Student: The target is a YtkA-like domain-containing protein from Betaproteobacteria. What is the site like?

Tutor: It spans strands and loops, mixing aromatic, aliphatic and polar side chains. Every structure and outcome discussed here is computed, not measured.

Student: The target sequence is: MRLRSALAGLLIAAPALACDPGLPGGDAARIEGQRYVLAWRPRPAPIRLGEFFALEIAVCARDGASVPTMLRVDAQMPEHRHGMNYRPSVARAGEGRFVASGLLFHMPGRWELAFDLRAAEHGETLRASVTIP

The starting binder, a nanobody, is: EVQLVESGGGLVQPGGSLRLSCAASGRTSSIQLVGWFRQAPGQEREFVALILWSSGFTDYSDSAKGRFTISRDNAKNTVYLQMNSLKPEDTGVYFCAAIARGTRKFAYWGQGTQVTVSS

This is the structural model for those sequences.
């Protein structure tokens, strides 16, 4: 009688995502949505109170989703119900690549970035929190 | 307080140029930086360019790089936006705004000047 339950430690890994947005460097944050996977990072890093920054953004579409044609970026403080009172400018920087410019976090606390992705037939909003001390 | 007044907008054909002015008055010694923003119909204001008051360092949105130049005339307390190679998507109301000492945000805004790029 030999008990071979050692394979019970084999983790059933979640299915590997087919899409990897491929933002180079080790400092990118990742958001996994239903249609899209998005990686982003600030430039400069870290985000500092009262200092302008940009976001480098990479997006890939999961199976069955169209490549996004537009990205809008917004930043709000949900607990204070206000934001920057303007939107950053977003430009394409390549296939699935975007740069958002002109962000400024003027108060300490929790900020929420919203990434509104649009394709011809679909859209998805992805969100990330950033806390400024 | 600080007051900002934009001028120089108008109707221009694609490929054309305009120079916008932002005249600052009031407590101008408190200004730390000035930015230009634009607002297309039905949209929020969008960042275009900025200039740091003391150092003169500049930064631009990606859509403005290579086409627009922000500058300042210290003697006139005026900030300019030279806009070249204009495209229909540059159409909108252009605002200047200032961050003053102690605010850490754009607290002072001009009334805006209309730029229309149309054939």

How do they meet?

Tutor: The binder's framework pairs backbone to backbone with target R87 and covers target Y86. Its CDR loops reach target L49, F52 and H106.

Student: Binder L50 in CDR2 touches target F52, and R104 in CDR3 touches target L49. What about L50F with R104H?

Tutor: Predicted binding is essentially unchanged, so the start remains the reference, our best design so far. Binder F50 adds target Y86 and G102, while H104 moves to target H82 and M107. Binder K105 and F106 lose contacts, perhaps offsetting the gains.

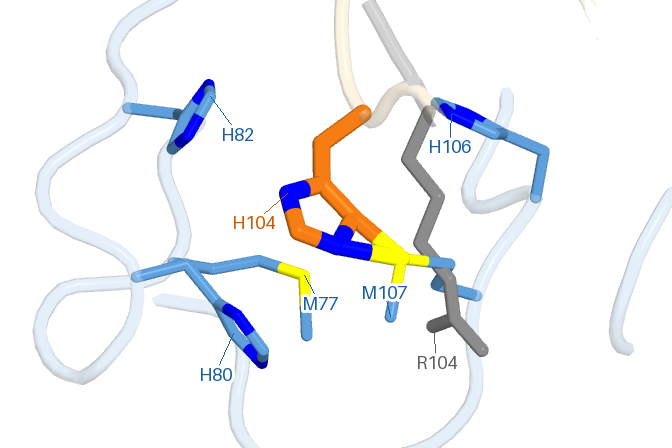
R104H near target H82 and M107, with the old binder overlaid on the new pose, the old side chain gray, the new orange and the target blue. Dashes in these pictures mark polar contacts in a single prediction; only those that persist from model to model count as bonds in the text.

Student: And R104G alone, removing the side chain that meets target L49?

Tutor: Predicted binding is reduced. No reliable pose emerges, so I can only infer that glycine sacrifices contact or loosens CDR3.

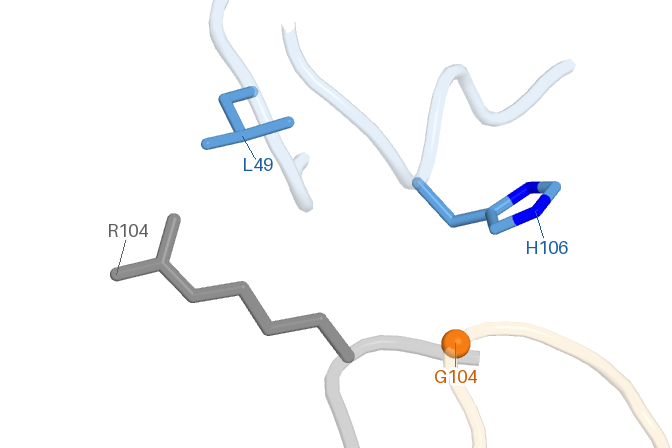
R104G with target L49 and H106.

Student: What if L50R replaces the leucine against target F52?

Tutor: The modelled interaction gets stronger, and this becomes the reference. Arginine still touches F52. Its charged end could favor an aromatic ring, but the contacts don't explain the gain.

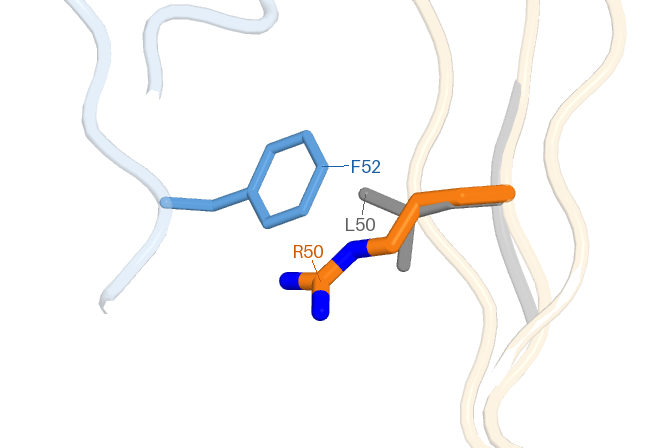
L50R beside target F52.

Student: Binder K105 meets target H106, and binder F106 meets target F52 and Y86. How does K105L with F106G fare?

Tutor: It is predicted to be strongly deleterious, and the binder cannot be placed confidently. Losing the aromatic ring is a plausible cause, though the changes aren't separated.

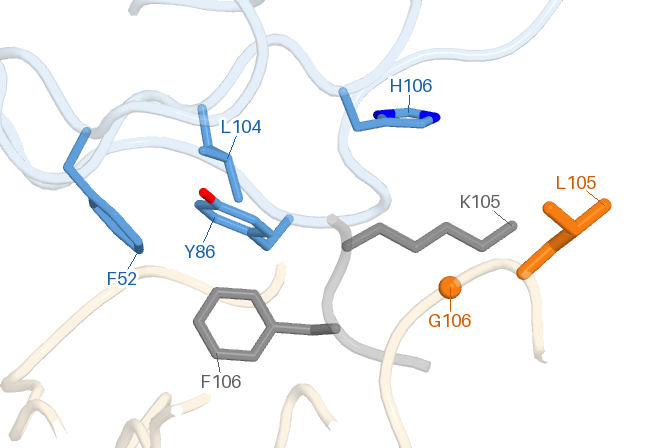
K105L and F106G laid onto the earlier pose, with target F52, Y86, L104 and H106.

Student: Binder L33 in CDR1 rests on target F52, while binder L52 has no lasting contact. What do L33T and L52I do?

Tutor: Predicted binding is greatly improved, and both carry forward. Binder T33 only grazes target F52, and I52 makes no stable contact. Binder I99 now reaches F52 and R104 adds target G50 and H106, although R45 loses its hydrogen bond to target N85. The loops may settle better, but neither change alone can take credit.

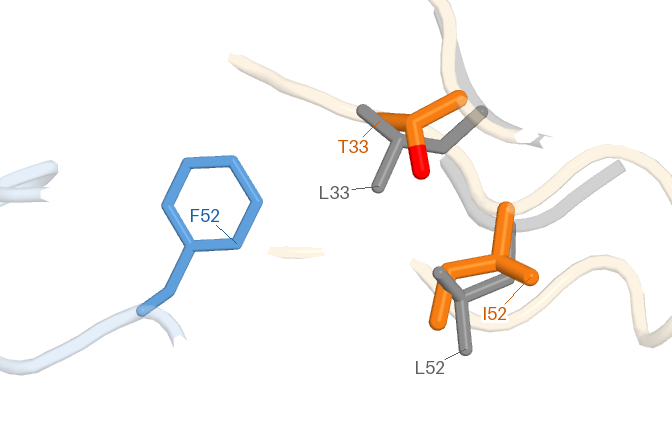
L33T and L52I with target F52.

Student: With binder I99 against target F52, what about I99D?

Tutor: The modelled interaction gets much weaker. Aspartate keeps no regular contact, though binder F47 reaches F52. A negative charge probably sits poorly beside this hydrophobic patch.

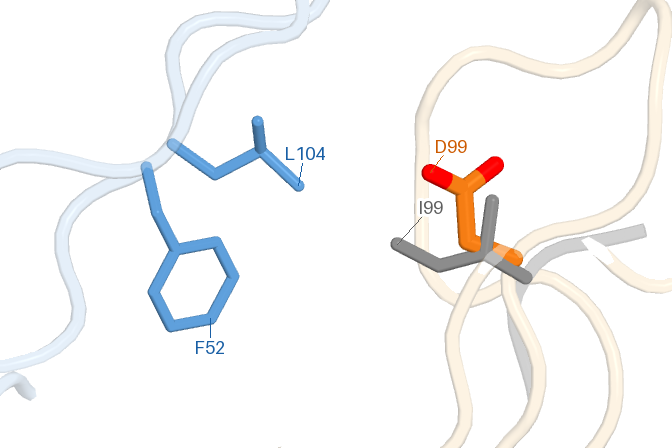
I99D with target F52 and L104.

Student: Binder R104 touches target L49, G50 and H106, hydrogen bonding to the H106 backbone. Binder F106 touches target F52, Y86 and L104. What of R104N with F106Q?

Tutor: Predicted binding is sharply reduced, with no dependable pose. These amides probably cannot replace arginine's reach and phenylalanine's nonpolar face, but their shares of the loss are unknown.

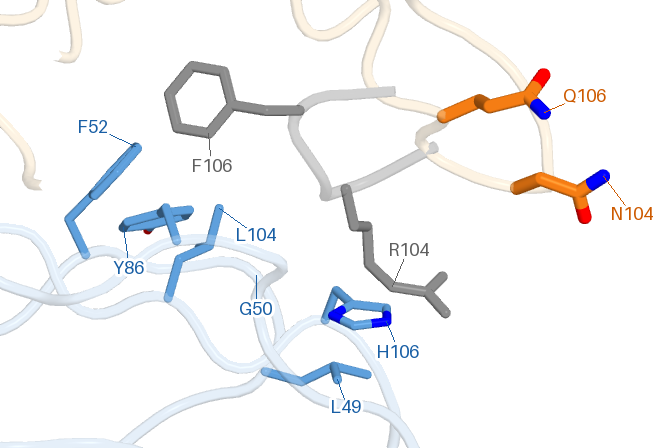
R104N and F106Q laid onto the earlier pose, with target L49, F52, Y86 and H106.

Student: Does F106L alone alter things at target F52, Y86 and L104?

Tutor: It is predicted to be highly deleterious. Leucine touches target H106 instead, and binder R104 loses target G50 and H106, including the hydrogen bond. Hydrophobicity alone seems insufficient here.

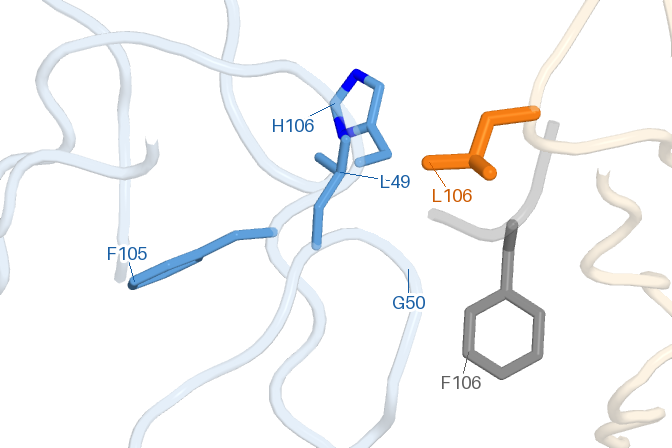
F106L near target L49, G50, F105 and H106, with the old binder overlaid on the new pose.

Student: And F106W, putting a larger ring at that same patch?

Tutor: The modelled interaction is far weaker. Tryptophan keeps target F52 and Y86 but misses target L104, and binder R104 stops packing against target H106. The site apparently suits phenylalanine's particular size and shape.

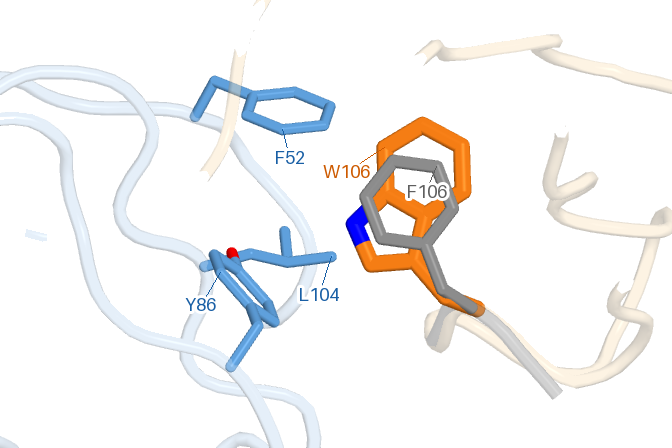
F106W with target F52, Y86 and L104.

Student: Binder R50 lies against target F52, and binder F57 has no persistent contact. What about R50P with F57S?

Tutor: Predicted binding is improved, making this the reference. Binder P50 retains F52, and S57 stays uninvolved. Binder F47 gains F52 as I99 loses it, and E44 is no longer near the like-charged target D74. Compact proline may make room for F47, though F57S could contribute.

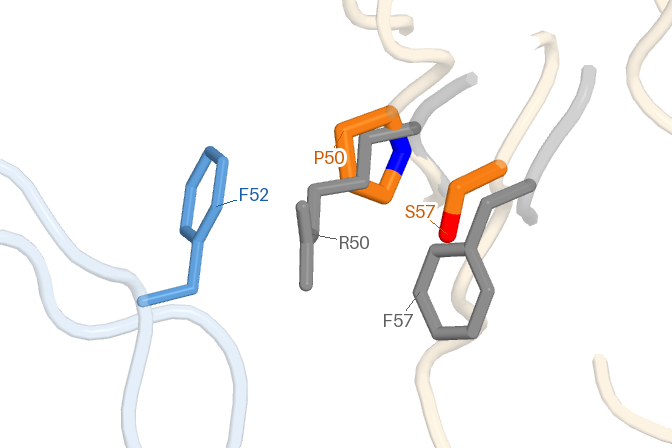
R50P and F57S with target F52.

Student: Binder R101 has no regular target partner. What does R101A do?

Tutor: It is predicted to be neutral, and the reference stands. Alanine finds no partner either, suggesting this side chain matters little to the interface.

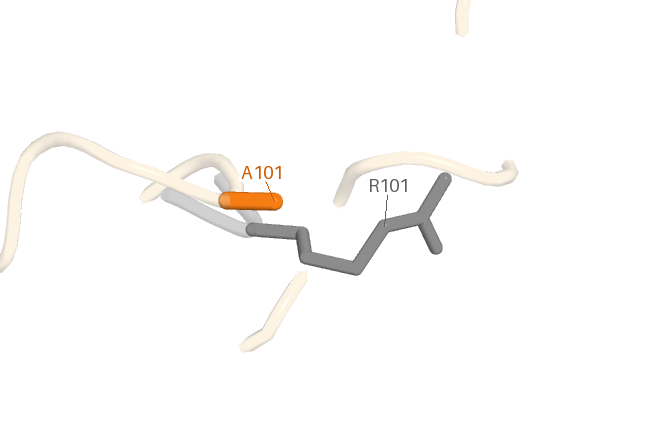
R101A, with no target residue close enough to draw.

Student: What about P50F, where proline meets target F52?

Tutor: Predicted binding is reduced. Phenylalanine still touches F52, but binder F47 loses it, and binder F106 loses target L104. The bulk may displace its neighbors.

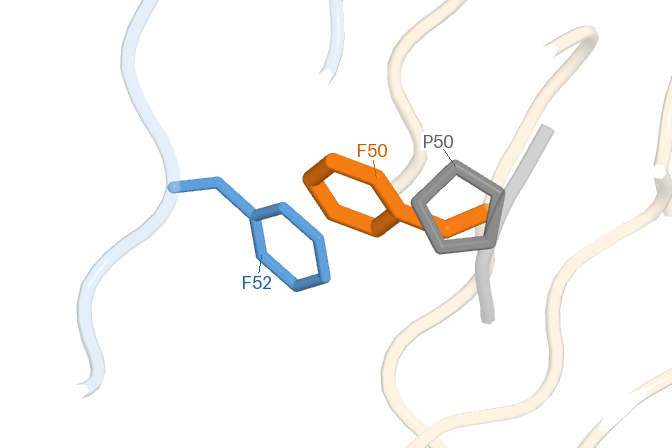
P50F beside target F52.

Student: And P50V at that contact, with S54G at a binder position lacking one?

Tutor: The modelled interaction stays about as strong, so neither is kept. Valine touches target F52, and glycine gains nothing. The same neighboring contacts disappear as with P50F, so those losses alone cannot explain that variant's result.

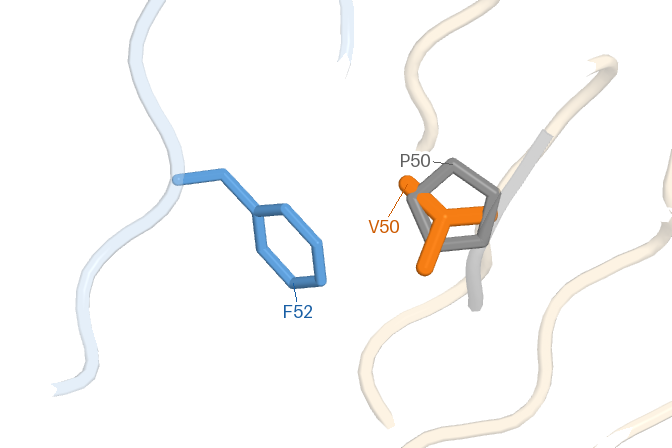
P50V beside target F52.

Student: Neither S54 nor R101 of the binder steadily touches the target. What if S54G and R101A are combined?

Tutor: Predicted binding is unchanged, as is the reference. Both positions remain out of steady contact, which probably explains their tolerance.

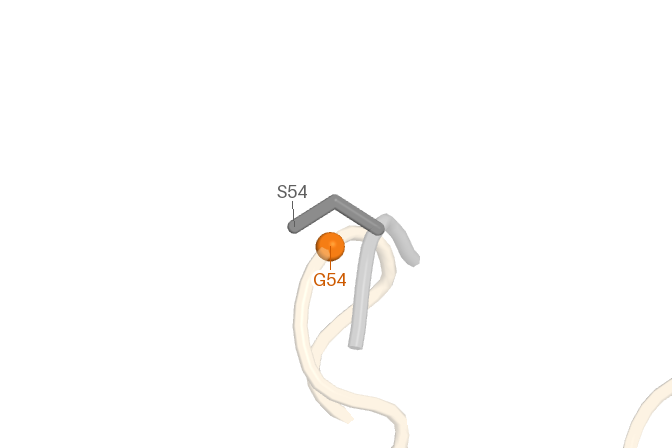
S54G, with no target residue close enough to draw.

Student: Binder T33 and P50 both meet target F52. How about T33Y with P50S?

Tutor: The pair is predicted to be neutral and isn't carried forward. Both keep F52, and tyrosine adds target G50, L104 and H106, hydrogen bonding to the G50 backbone. Binder R104, however, loses target L49 and H106. The new contacts may simply replace old ones.

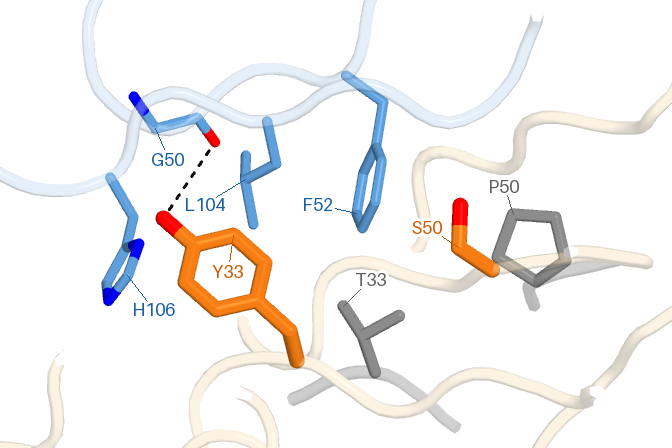
T33Y and P50S with target G50, F52, L104 and H106.

Student: In the reference, binder R104 holds target L49 and H106, and binder F106 holds target F52, Y86 and L104. What about R104G with F106T?

Tutor: The modelled interaction weakens greatly. Glycine only brushes target M107, threonine skims target H82 and H106, and binder E46 loses target S89. Stripping these CDR3 side chains seems to shift the framework too.

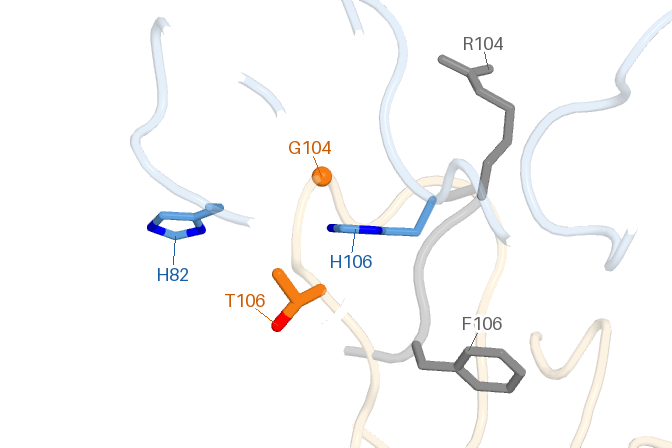
R104G and F106T near target H82 and H106, with the old binder overlaid on the new pose.

Student: What does P50L do, returning leucine to proline's place against target F52?

Tutor: It is predicted to be deleterious. Leucine keeps F52, but binder I99 replaces F47 against that ring, and binder E44 again approaches target D74. This reverses the shifts seen with R50P and F57S, suggesting proline itself helps seat the binder.

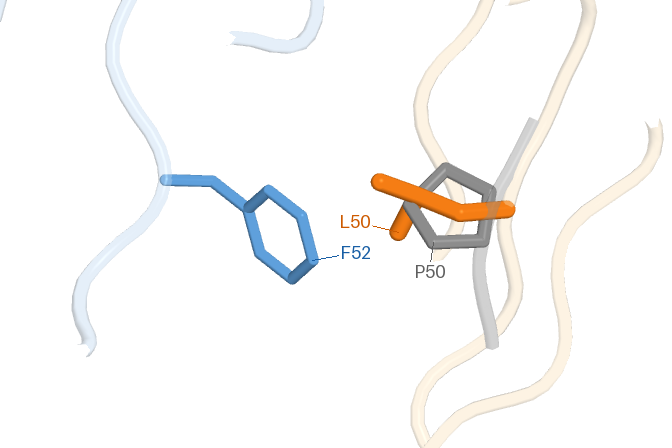
P50L beside target F52.

Student: Which design is best overall?

Tutor: The one carrying L33T, L50P, L52I and F57S. Its predicted binding is greatly improved over the start, with a confidently modelled interface. Its sequence is: EVQLVESGGGLVQPGGSLRLSCAASGRTSSIQTVGWFRQAPGQEREFVAPIIWSSGSTDYSDSAKGRFTISRDNAKNTVYLQMNSLKPEDTGVYFCAAIARGTRKFAYWGQGTQVTVSS

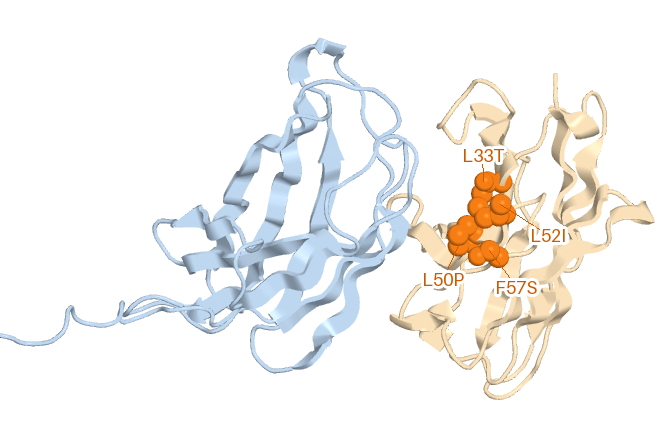
The final complex, with the target pale blue, the binder pale orange and side chains that differ from the start as orange spheres.

Student: So what does this target want from a binder?

Tutor: The predictions favor phenylalanine at binder 106, against target F52, Y86 and L104, and arginine at binder 104, reaching target L49 and the H106 backbone. Around target F52, they favor threonine at binder 33, introduced alongside I52, and proline at binder 50, where valine or serine is tolerated in combination with other changes.

The framework supplies aromatic F37 and F47 against target Y86, an E44 salt bridge and backbone pairing with target R87, and an E46 hydrogen bond to target S89, though no variant changes those positions.

The predictions argue against shrinking or enlarging binder F106, against glycine at binder 104 or aspartate at 99, and against replacing binder P50 with leucine or phenylalanine.